# Design review: a nanobody against a Bacteroidota nucleotidyltransferase domain

The starting design was a 122-residue nanobody set against the helices and an exposed strand of a polymerase beta nucleotidyltransferase domain-containing protein from Bacteroidota. The structures, and each verdict on whether binding rose, fell or held steady, came from computation rather than measurement.

Target sequence: MKELRLDIKPRAHITRYVFGSAVYSDTPSDIDVAIIYDRQYVSVEDAIAYRRALVNEMRVLNSMMIDAILLSMEEEMEMAFLENAKYLAF

Starting nanobody: QVQLQESGGGLVQAGGSLRLSCAASGNINRNEIMGWYRQAPGKEREFVASISWGGTALYADSVKGRFTISRDNAKNTVYLQMNSLKPEDTAVYYCAVGPPSSRYDPDGDAYWGQGTQVTVSS

Predicted complex (target, then binder):
């Protein structure tokens, strides 16, 4: 698994995961990230800003392409985006 | 390849209503989210509303309670009902469709319409 560098701290009501090839490989071509937020506590605008900051920092610190999805909890329950893939909280 | 055509824009007085439609030609996957964005002169394009294939809707705080997004999956069409319009809602409104990774990234894989002008006079 690739070791990820990030200074931005976890935030209440936002959970972030790495998935895809970065979970299984030390040399992935990109890093796939999923950011899931609870819209009862986090506005969509705040979630967008959080995603933007996270992607920008991770891209710089890891010198890699970051592909990040942003979903509310309700959207993830509907889409089950992570259901068929191994993922790790970070 | 997806092509998007917006319609329903126009001039309306403050307090009025408009209904935007966006028809997609081509195939849309169930994991693609349809949405509306707007851009006023001199400002960046901003998120207005989105709706997943299954009907989960999100709204910018500035439009909550006034705008309603809906979609007809059989017609590949998304609608934006805009009520209680204010002059600050004046903008070009763009329809977009894409995977969850692209809807907040202007460089992503989203498809965009050409836009429809909404003008709200006081």
């Amino acid at each position: 698994m690739k070791e990820l560098r990030l200074d931005i701290k976890p935030r209440a009501h936002i959970t972030r995961y790495v998935f895809g090839s970065a979970v299984y490989s030390d040399t992935p071509s990109d890093i796939d990230v999923a950011i899931i937020y609870d819209r009862q506590y986090v506005s969509v605008e705040d979630a967008i800003a959080y995603r933007r900051a996270l992607v920008n920092e991770m891209r710089v610190l890891n010198s890699m392409m970051i592909d990040a999805i942003l979903l509310s909890m309700e959207e993830e329950m509907e889409m089950a985006f992570l259901e068929n893939a191994k993922y790790l909280a970070f | 390849q997806v092509q998007l055509q917006e319609s329903g824009g126009g001039l309306v007085q403050a307090g009025g209503s408009l209904r935007l439609s966006c028809a997609a030609s081509g195939n849309i996957n169930r994991n693609e989210i349809m949405g509306w964005y707007r851009q006023a002169p001199g400002k960046e394009r901003e998120f207005v509303a989105s709706i997943s294939w299954g009907g989960t809707a999100l709204y910018a705080d500035s439009v909550k309670g006034r705008f309603t997004i809906s979609r007809d999956n059989a017609k590949n069409t998304v609608y934006l009902q805009m009520n209680s319009l204010k002059p600050e809602d004046t903008a070009v409104y763009y329809c977009a469709v894409g995977p969850p990774s692209s809807r907040y990234d202007p460089d992503g894989d989203a498809y965009w319409g050409q836009g429809t002008q909404v003008t709200v006079s006081s």

Residues are numbered sequentially along each chain, not by an antibody scheme. In CDR2, Ser52, Gly54 and Thr56 hydrogen-bonded to target Glu78, while Leu58 lay against target Arg39 and Glu75. In CDR3, Pro100 rested on target Ile69, Leu71, Met79 and Phe81, and Tyr104 on target Ile48 and Leu70. Framework Phe47 covered target Val44 and Ile48. Each variant was compared with its parent, the best design up to that point.

## 1. Ile33Arg and Ala57Pro

Ile33Arg in CDR1 and Ala57Pro in CDR2 were predicted to diminish binding sharply. Ile33 had grazed target Glu75, and the Ala57 backbone had hydrogen-bonded to target Arg39. The variant could not be placed reliably. Proline may have distorted that backbone, though the arginine could also have been responsible.

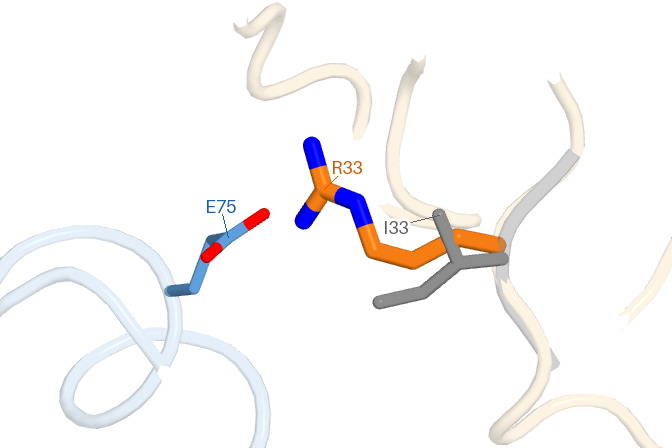
Ile33Arg is overlaid on the parent's pose near target Glu75, with the old side chain gray, the new one orange and target residues blue. In every panel, a dashed line is a polar contact in that particular model; the discussion ignores those that don't recur across predictions.

## 2. Ser52Arg and Thr56Trp

With Ser52Arg and Thr56Trp in CDR2, the design underperformed badly in silico. Both original side chains had hydrogen-bonded to target Glu78, and no dependable pose remained. Arginine complements glutamate in charge, but these large replacements probably did not fit where small hydroxyl groups had served.

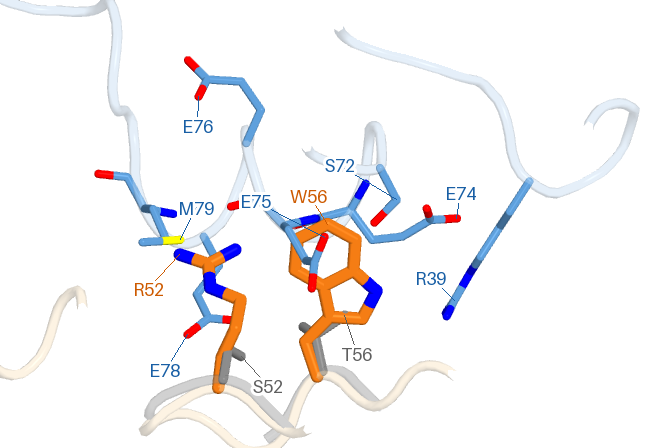
Ser52Arg and Thr56Trp are overlaid on the parent's pose near target Glu74, Glu75 and Glu78.

## 3. Ser50Arg and Leu58Trp

A steep drop in binding was predicted for Ser50Arg and Leu58Trp, both in CDR2. Ser50 had sat at the edge of target Glu75, and Leu58 against target Arg39 and Glu75. The pose became uncertain, possibly through crowding.

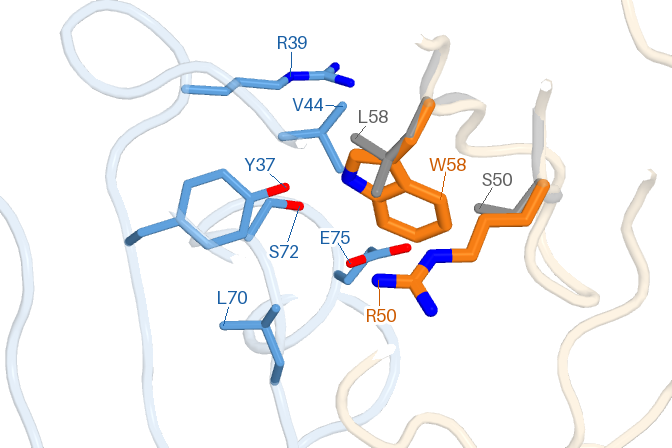
Ser50Arg and Leu58Trp are overlaid on the parent's pose near target Arg39, Val44 and Glu75.

## 4. Leu58Val, Ser101Pro and Tyr104His

Leu58Val in CDR2, with Ser101Pro and Tyr104His in CDR3, greatly underperformed in silico. No trustworthy complex emerged. Valine and histidine offered less hydrophobic surface, and proline may have disturbed the backbone hydrogen bond from position 101 to target Arg51.

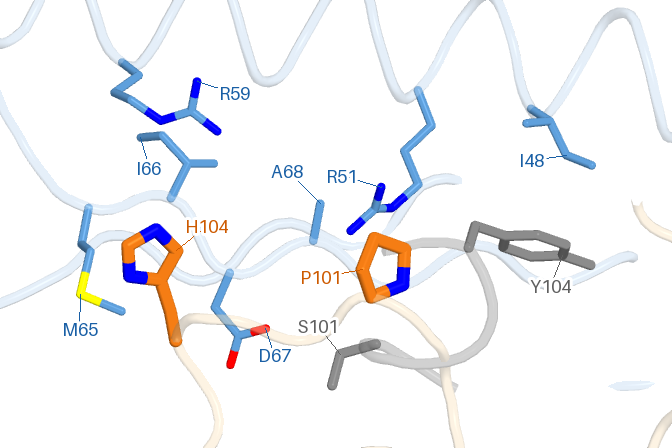
Ser101Pro and Tyr104His are overlaid on the parent's pose near target Ile48, Arg51 and Ala68.

## 5. Ile33Glu, Gly55Ala and Tyr59Phe

Ile33Glu in CDR1, with Gly55Ala and Tyr59Phe in CDR2, was predicted to diminish binding severely. The original residues had only brushed target Glu75, Glu78 and Val44, respectively, yet the variant found no clear pose. Repulsion between Glu33 and target Glu75 was one possible cause.

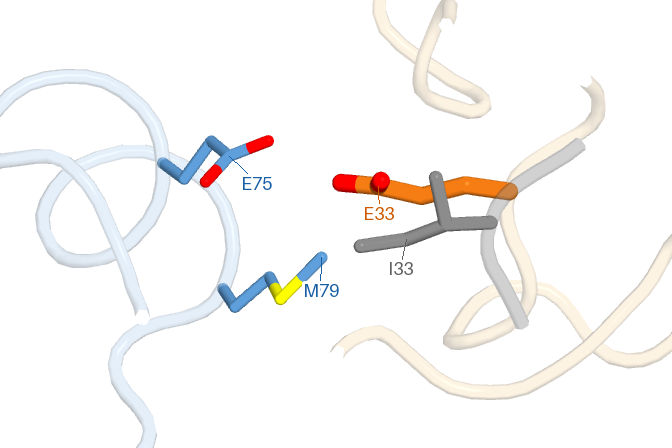
Ile33Glu is shown with target Glu75 and Met79.

## 6. Gly55Pro and Thr56Ser

The CDR2 pair Gly55Pro and Thr56Ser underperformed in silico, and its placement was unreliable. Serine kept a hydroxyl but lacked the methyl group that may have helped Thr56 nestle against target Glu74 and Glu75. Proline could also have strained the turn facing target Glu78.

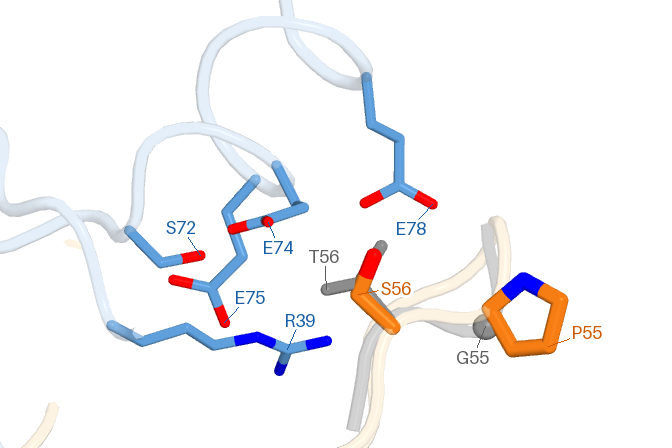
Gly55Pro and Thr56Ser are shown with target Glu74, Glu75 and Glu78.

## 7. Trp53Tyr and Leu58Glu

Trp53Tyr and Leu58Glu, both in CDR2, were predicted to boost binding, and this variant became the parent. Tyr53 stayed as peripheral as the tryptophan. Glu58 kept leucine's contacts and added a salt bridge to target Arg39 and a hydrogen bond to target Ser72, which may have offset its closeness to the acidic target Glu74 and Glu75. Ile33 also reached target Met79, and the Thr56 backbone bonded to target Glu78.

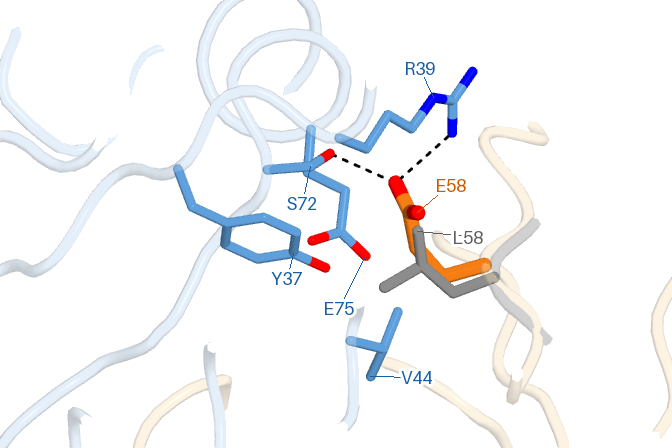
Leu58Glu is shown with target Arg39, Ser72 and Glu75.

## 8. Glu58Leu and Ser101Phe

Glu58Leu in CDR2 and Ser101Phe in CDR3 underperformed by a wide margin in silico. Leu58 gave up the bonds to target Arg39 and Ser72. Phe101 touched target Ala68 and Ile69 but lacked serine's backbone bond to target Arg51, and the new Ile33 and Thr56 contacts vanished. In this setting, the ring apparently did not repay those losses.

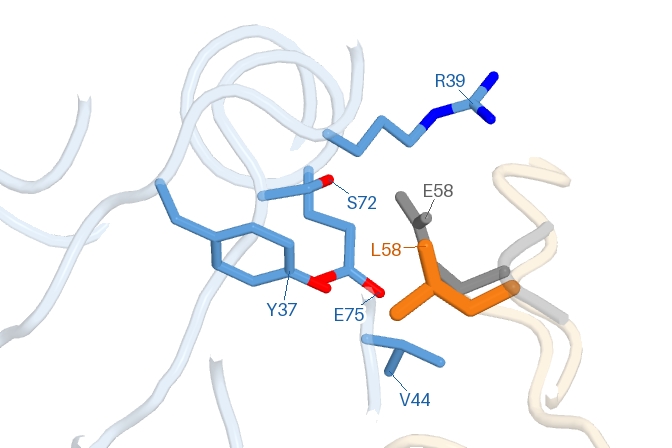
Glu58Leu is shown with target Arg39, Ser72 and Glu75.

## 9. Ser50Trp and Gly54Tyr

Binding was predicted to diminish heavily with Ser50Trp and Gly54Tyr in CDR2. Aromatic rings replaced small residues beside target Glu75 and Glu78, where the Gly54 backbone had made a hydrogen bond. The pose was left unresolved, again suggesting limited room.

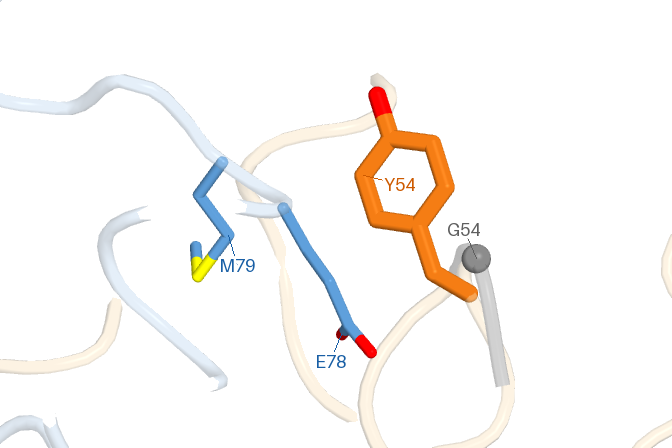
Gly54Tyr is shown with target Glu78 and Met79.

## 10. Gly54His and Asp105Tyr

Gly54His in CDR2 and Asp105Tyr in CDR3 underperformed markedly in silico. Tyr105 leaned on target Arg51, which aspartate had only skimmed. His54 touched target Glu78, but the backbone bonds from positions 54 and 56 to that residue disappeared, as did the Glu58 packing against target Glu75. A side chain at position 54 may have pushed the loop away.

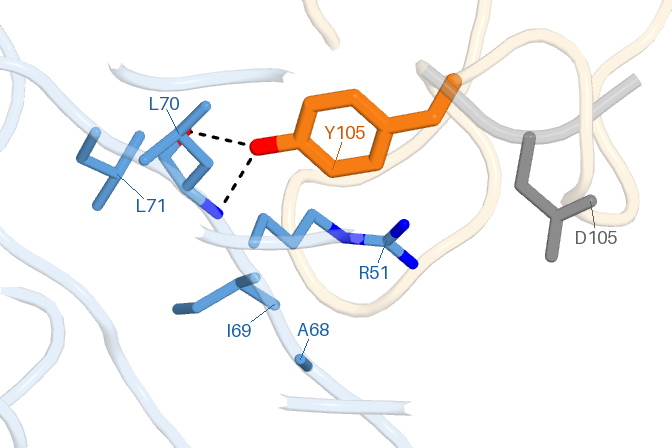
Asp105Tyr is shown with target Arg51 and the strand from Ala68 to Leu71.

## 11. Pro99Thr and Arg103Leu

Pro99Thr and Arg103Leu in CDR3 were predicted to boost binding substantially, and both were carried forward. Neither new residue held a steady target contact. Arg103's salt bridge to target Glu75 and its bond to the target Leu70 backbone were gone, along with Ile33's contact with target Met79.

Instead, Pro100 formed a backbone-to-backbone hydrogen bond with target Leu70, and Tyr104 pressed against target Glu75 and hydrogen-bonded to it. The loop seemed to have resettled so that neighbors took over arginine's partners, though the two changes could not be credited separately.

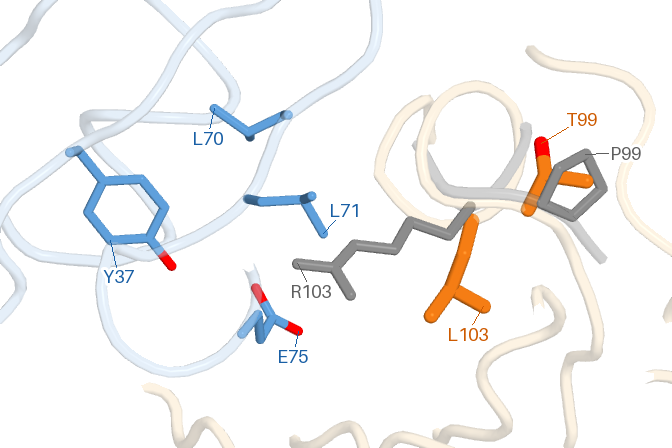
Pro99Thr and Arg103Leu are shown with target Leu70, Leu71 and Glu75.

## 12. Glu58Ile and Tyr104Leu

The variant carrying Glu58Ile in CDR2 and Tyr104Leu in CDR3 strongly underperformed in silico. Ile58 traded glutamate's polar bonds for contact with target Val44. Leu104 still met target Ile48 and Leu70 but lost Val44 and Glu75, and Pro106 slipped off target Ile48. Leucine probably lacked the reach and hydroxyl needed to link the hydrophobic patch to the acidic helix.

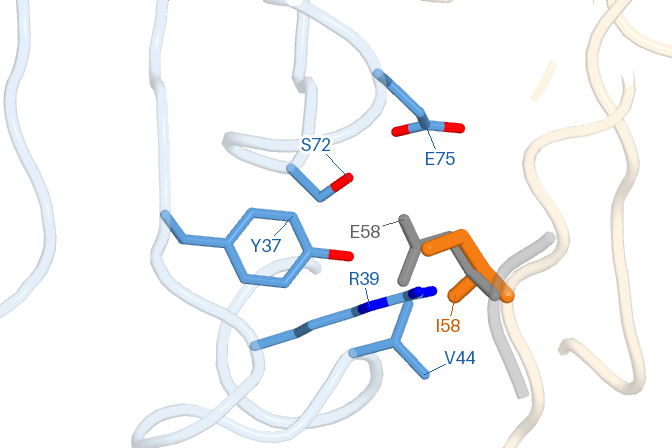
Glu58Ile is shown with target Arg39, Val44, Ser72 and Glu75.

## 13. Ser52Gly, Tyr59Lys and Tyr104Gln

Ser52Gly and Tyr59Lys in CDR2, with Tyr104Gln in CDR3, were predicted to diminish binding drastically. No credible pose was found. The changes removed a hydroxyl bonded to target Glu78, put a charge near target Val44 and took the ring away from target Ile48 and Leu70. Any of these could have contributed.

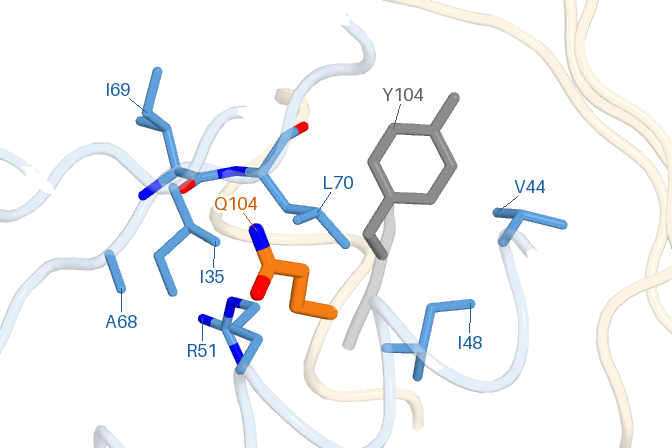
Tyr104Gln is overlaid on the parent's pose near target Val44, Ile48 and Leu70.

## 14. Glu58Leu, Ser101Phe and Leu103Phe

Glu58Leu in CDR2, with Ser101Phe and Leu103Phe in CDR3, outperformed the parent in silico and replaced it. Leu58 lost the polar bonds but gained target Val44 and removed an acid from beside the target's glutamates. Phe101 spread across target Phe19, Asp67, Ala68, Ile69 and Phe81 while keeping the backbone bond to target Arg51. Asn31 in CDR1 also reached target Phe81, whereas Phe103 made no lasting contact.

The first two changes had underperformed in variant 8, which still carried Pro99 and Arg103. The altered CDR3 plausibly let the ring at 101 seat more fully.

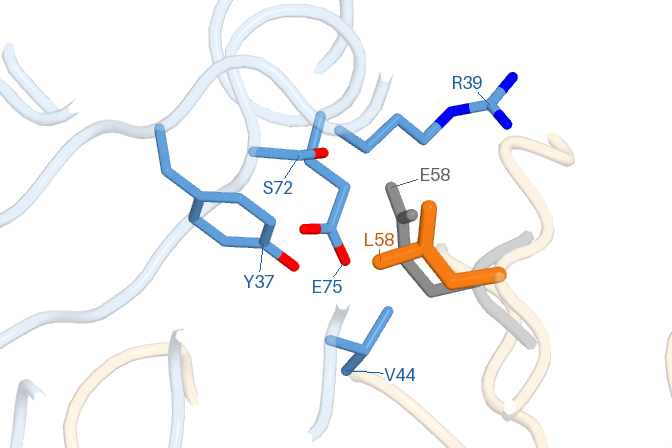
Glu58Leu is shown with target Arg39, Val44 and Glu75.

## 15. Asp105Tyr and Asp107Glu

For Asp105Tyr and Asp107Glu in CDR3, the prediction was greatly diminished binding. The aspartates had by now formed salt bridges with target Arg51 and Arg52, respectively, and both bridges broke, although Tyr105 stayed against Arg51. Tyr104 gained a backbone bond to target Arg51, but Asn31, Thr56 and Leu58 each lost a contact, suggesting a wider shift.

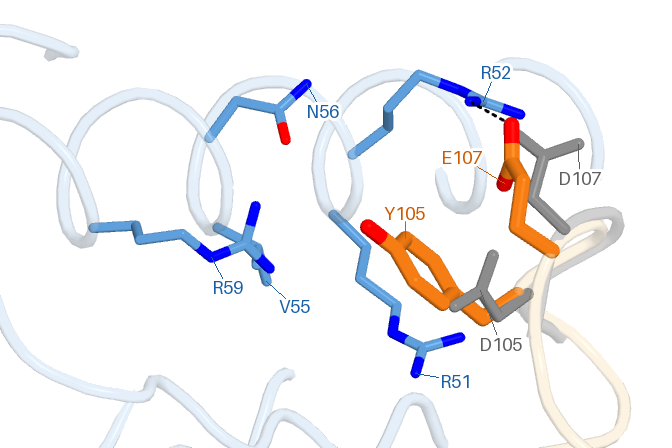
Asp105Tyr and Asp107Glu are shown with target Arg51 and Arg52.

## 16. Tyr53Ile and Asp107Tyr

Tyr53Ile in CDR2 and Asp107Tyr in CDR3 left predicted binding about level, so the parent was kept. Position 53 remained marginal, and Tyr107 gave up the salt bridge to target Arg52. Ile33 replaced Pro100 against target Met79, and Leu58 reached target Ser72. The bridge appeared dispensable, unless these shifts compensated for it.

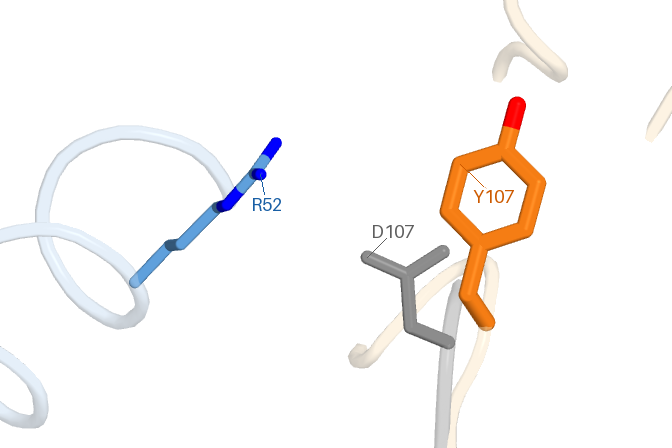
Asp107Tyr is shown with target Arg52.

## 17. Phe101Ile, Asp105Thr and Asp107Tyr

Together, the CDR3 changes Phe101Ile, Asp105Thr and Asp107Tyr underperformed in silico. Ile101 kept only target Ile69 and the backbone bond to target Arg51, and the salt bridges to target Arg51 and Arg52 were lost. Since variant 16 had tolerated Asp107Tyr, the cost more likely lay at position 101, 105 or both.

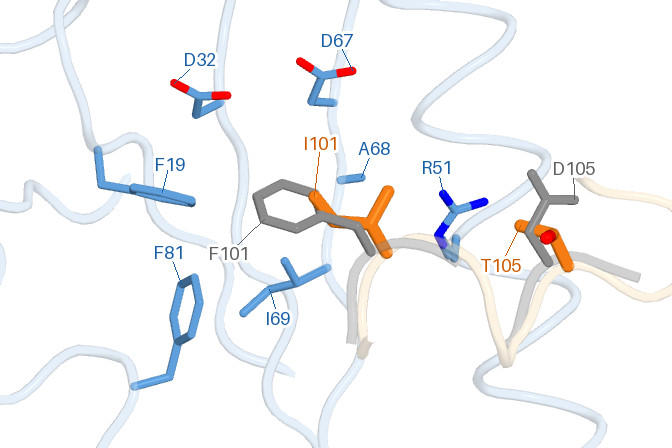
Phe101Ile and Asp105Thr are shown with target Phe19, Arg51, Ile69 and Phe81.

## The final design and what the target wants

Variant 14 was the best overall, far outperforming the start in silico with a confidently modelled interface. It carried Trp53Tyr, Pro99Thr, Ser101Phe and Arg103Phe, with position 58 back at leucine.

Final nanobody: QVQLQESGGGLVQAGGSLRLSCAASGNINRNEIMGWYRQAPGKEREFVASISYGGTALYADSVKGRFTISRDNAKNTVYLQMNSLKPEDTAVYYCAVGTPFSFYDPDGDAYWGQGTQVTVSS

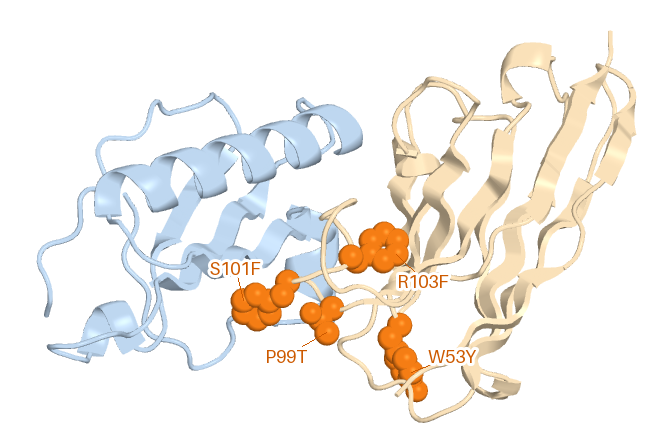
The whole final complex is shown with the target pale blue, the binder pale orange and side chains that differ from the start as orange spheres.

The predictions favored a compact CDR2, with Ser52, Gly54 and Thr56 hydrogen-bonding to target Glu78. Position 58 accommodated glutamate or leucine beside target Arg39, depending on the rest of the design. In CDR3, they favored Pro100 against the target strand at Leu70, Tyr104 spanning target Ile48 and Glu75, and Asp105 paired with target Arg51. Phenylalanine at 101 suited the patch around target Phe19 and Phe81, but only alongside Thr99 and a hydrophobic residue at 103. Framework Phe47 and Asp61 also met the target but were never varied, while positions 53 and 107 seemed more forgiving.

The predictions argued against bulk at positions 50, 52, 54 and 56, charge at 33, proline in the CDR2 turn, and replacing Tyr104 or Asp105. Because every variant combined changes, these are tendencies rather than isolated effects.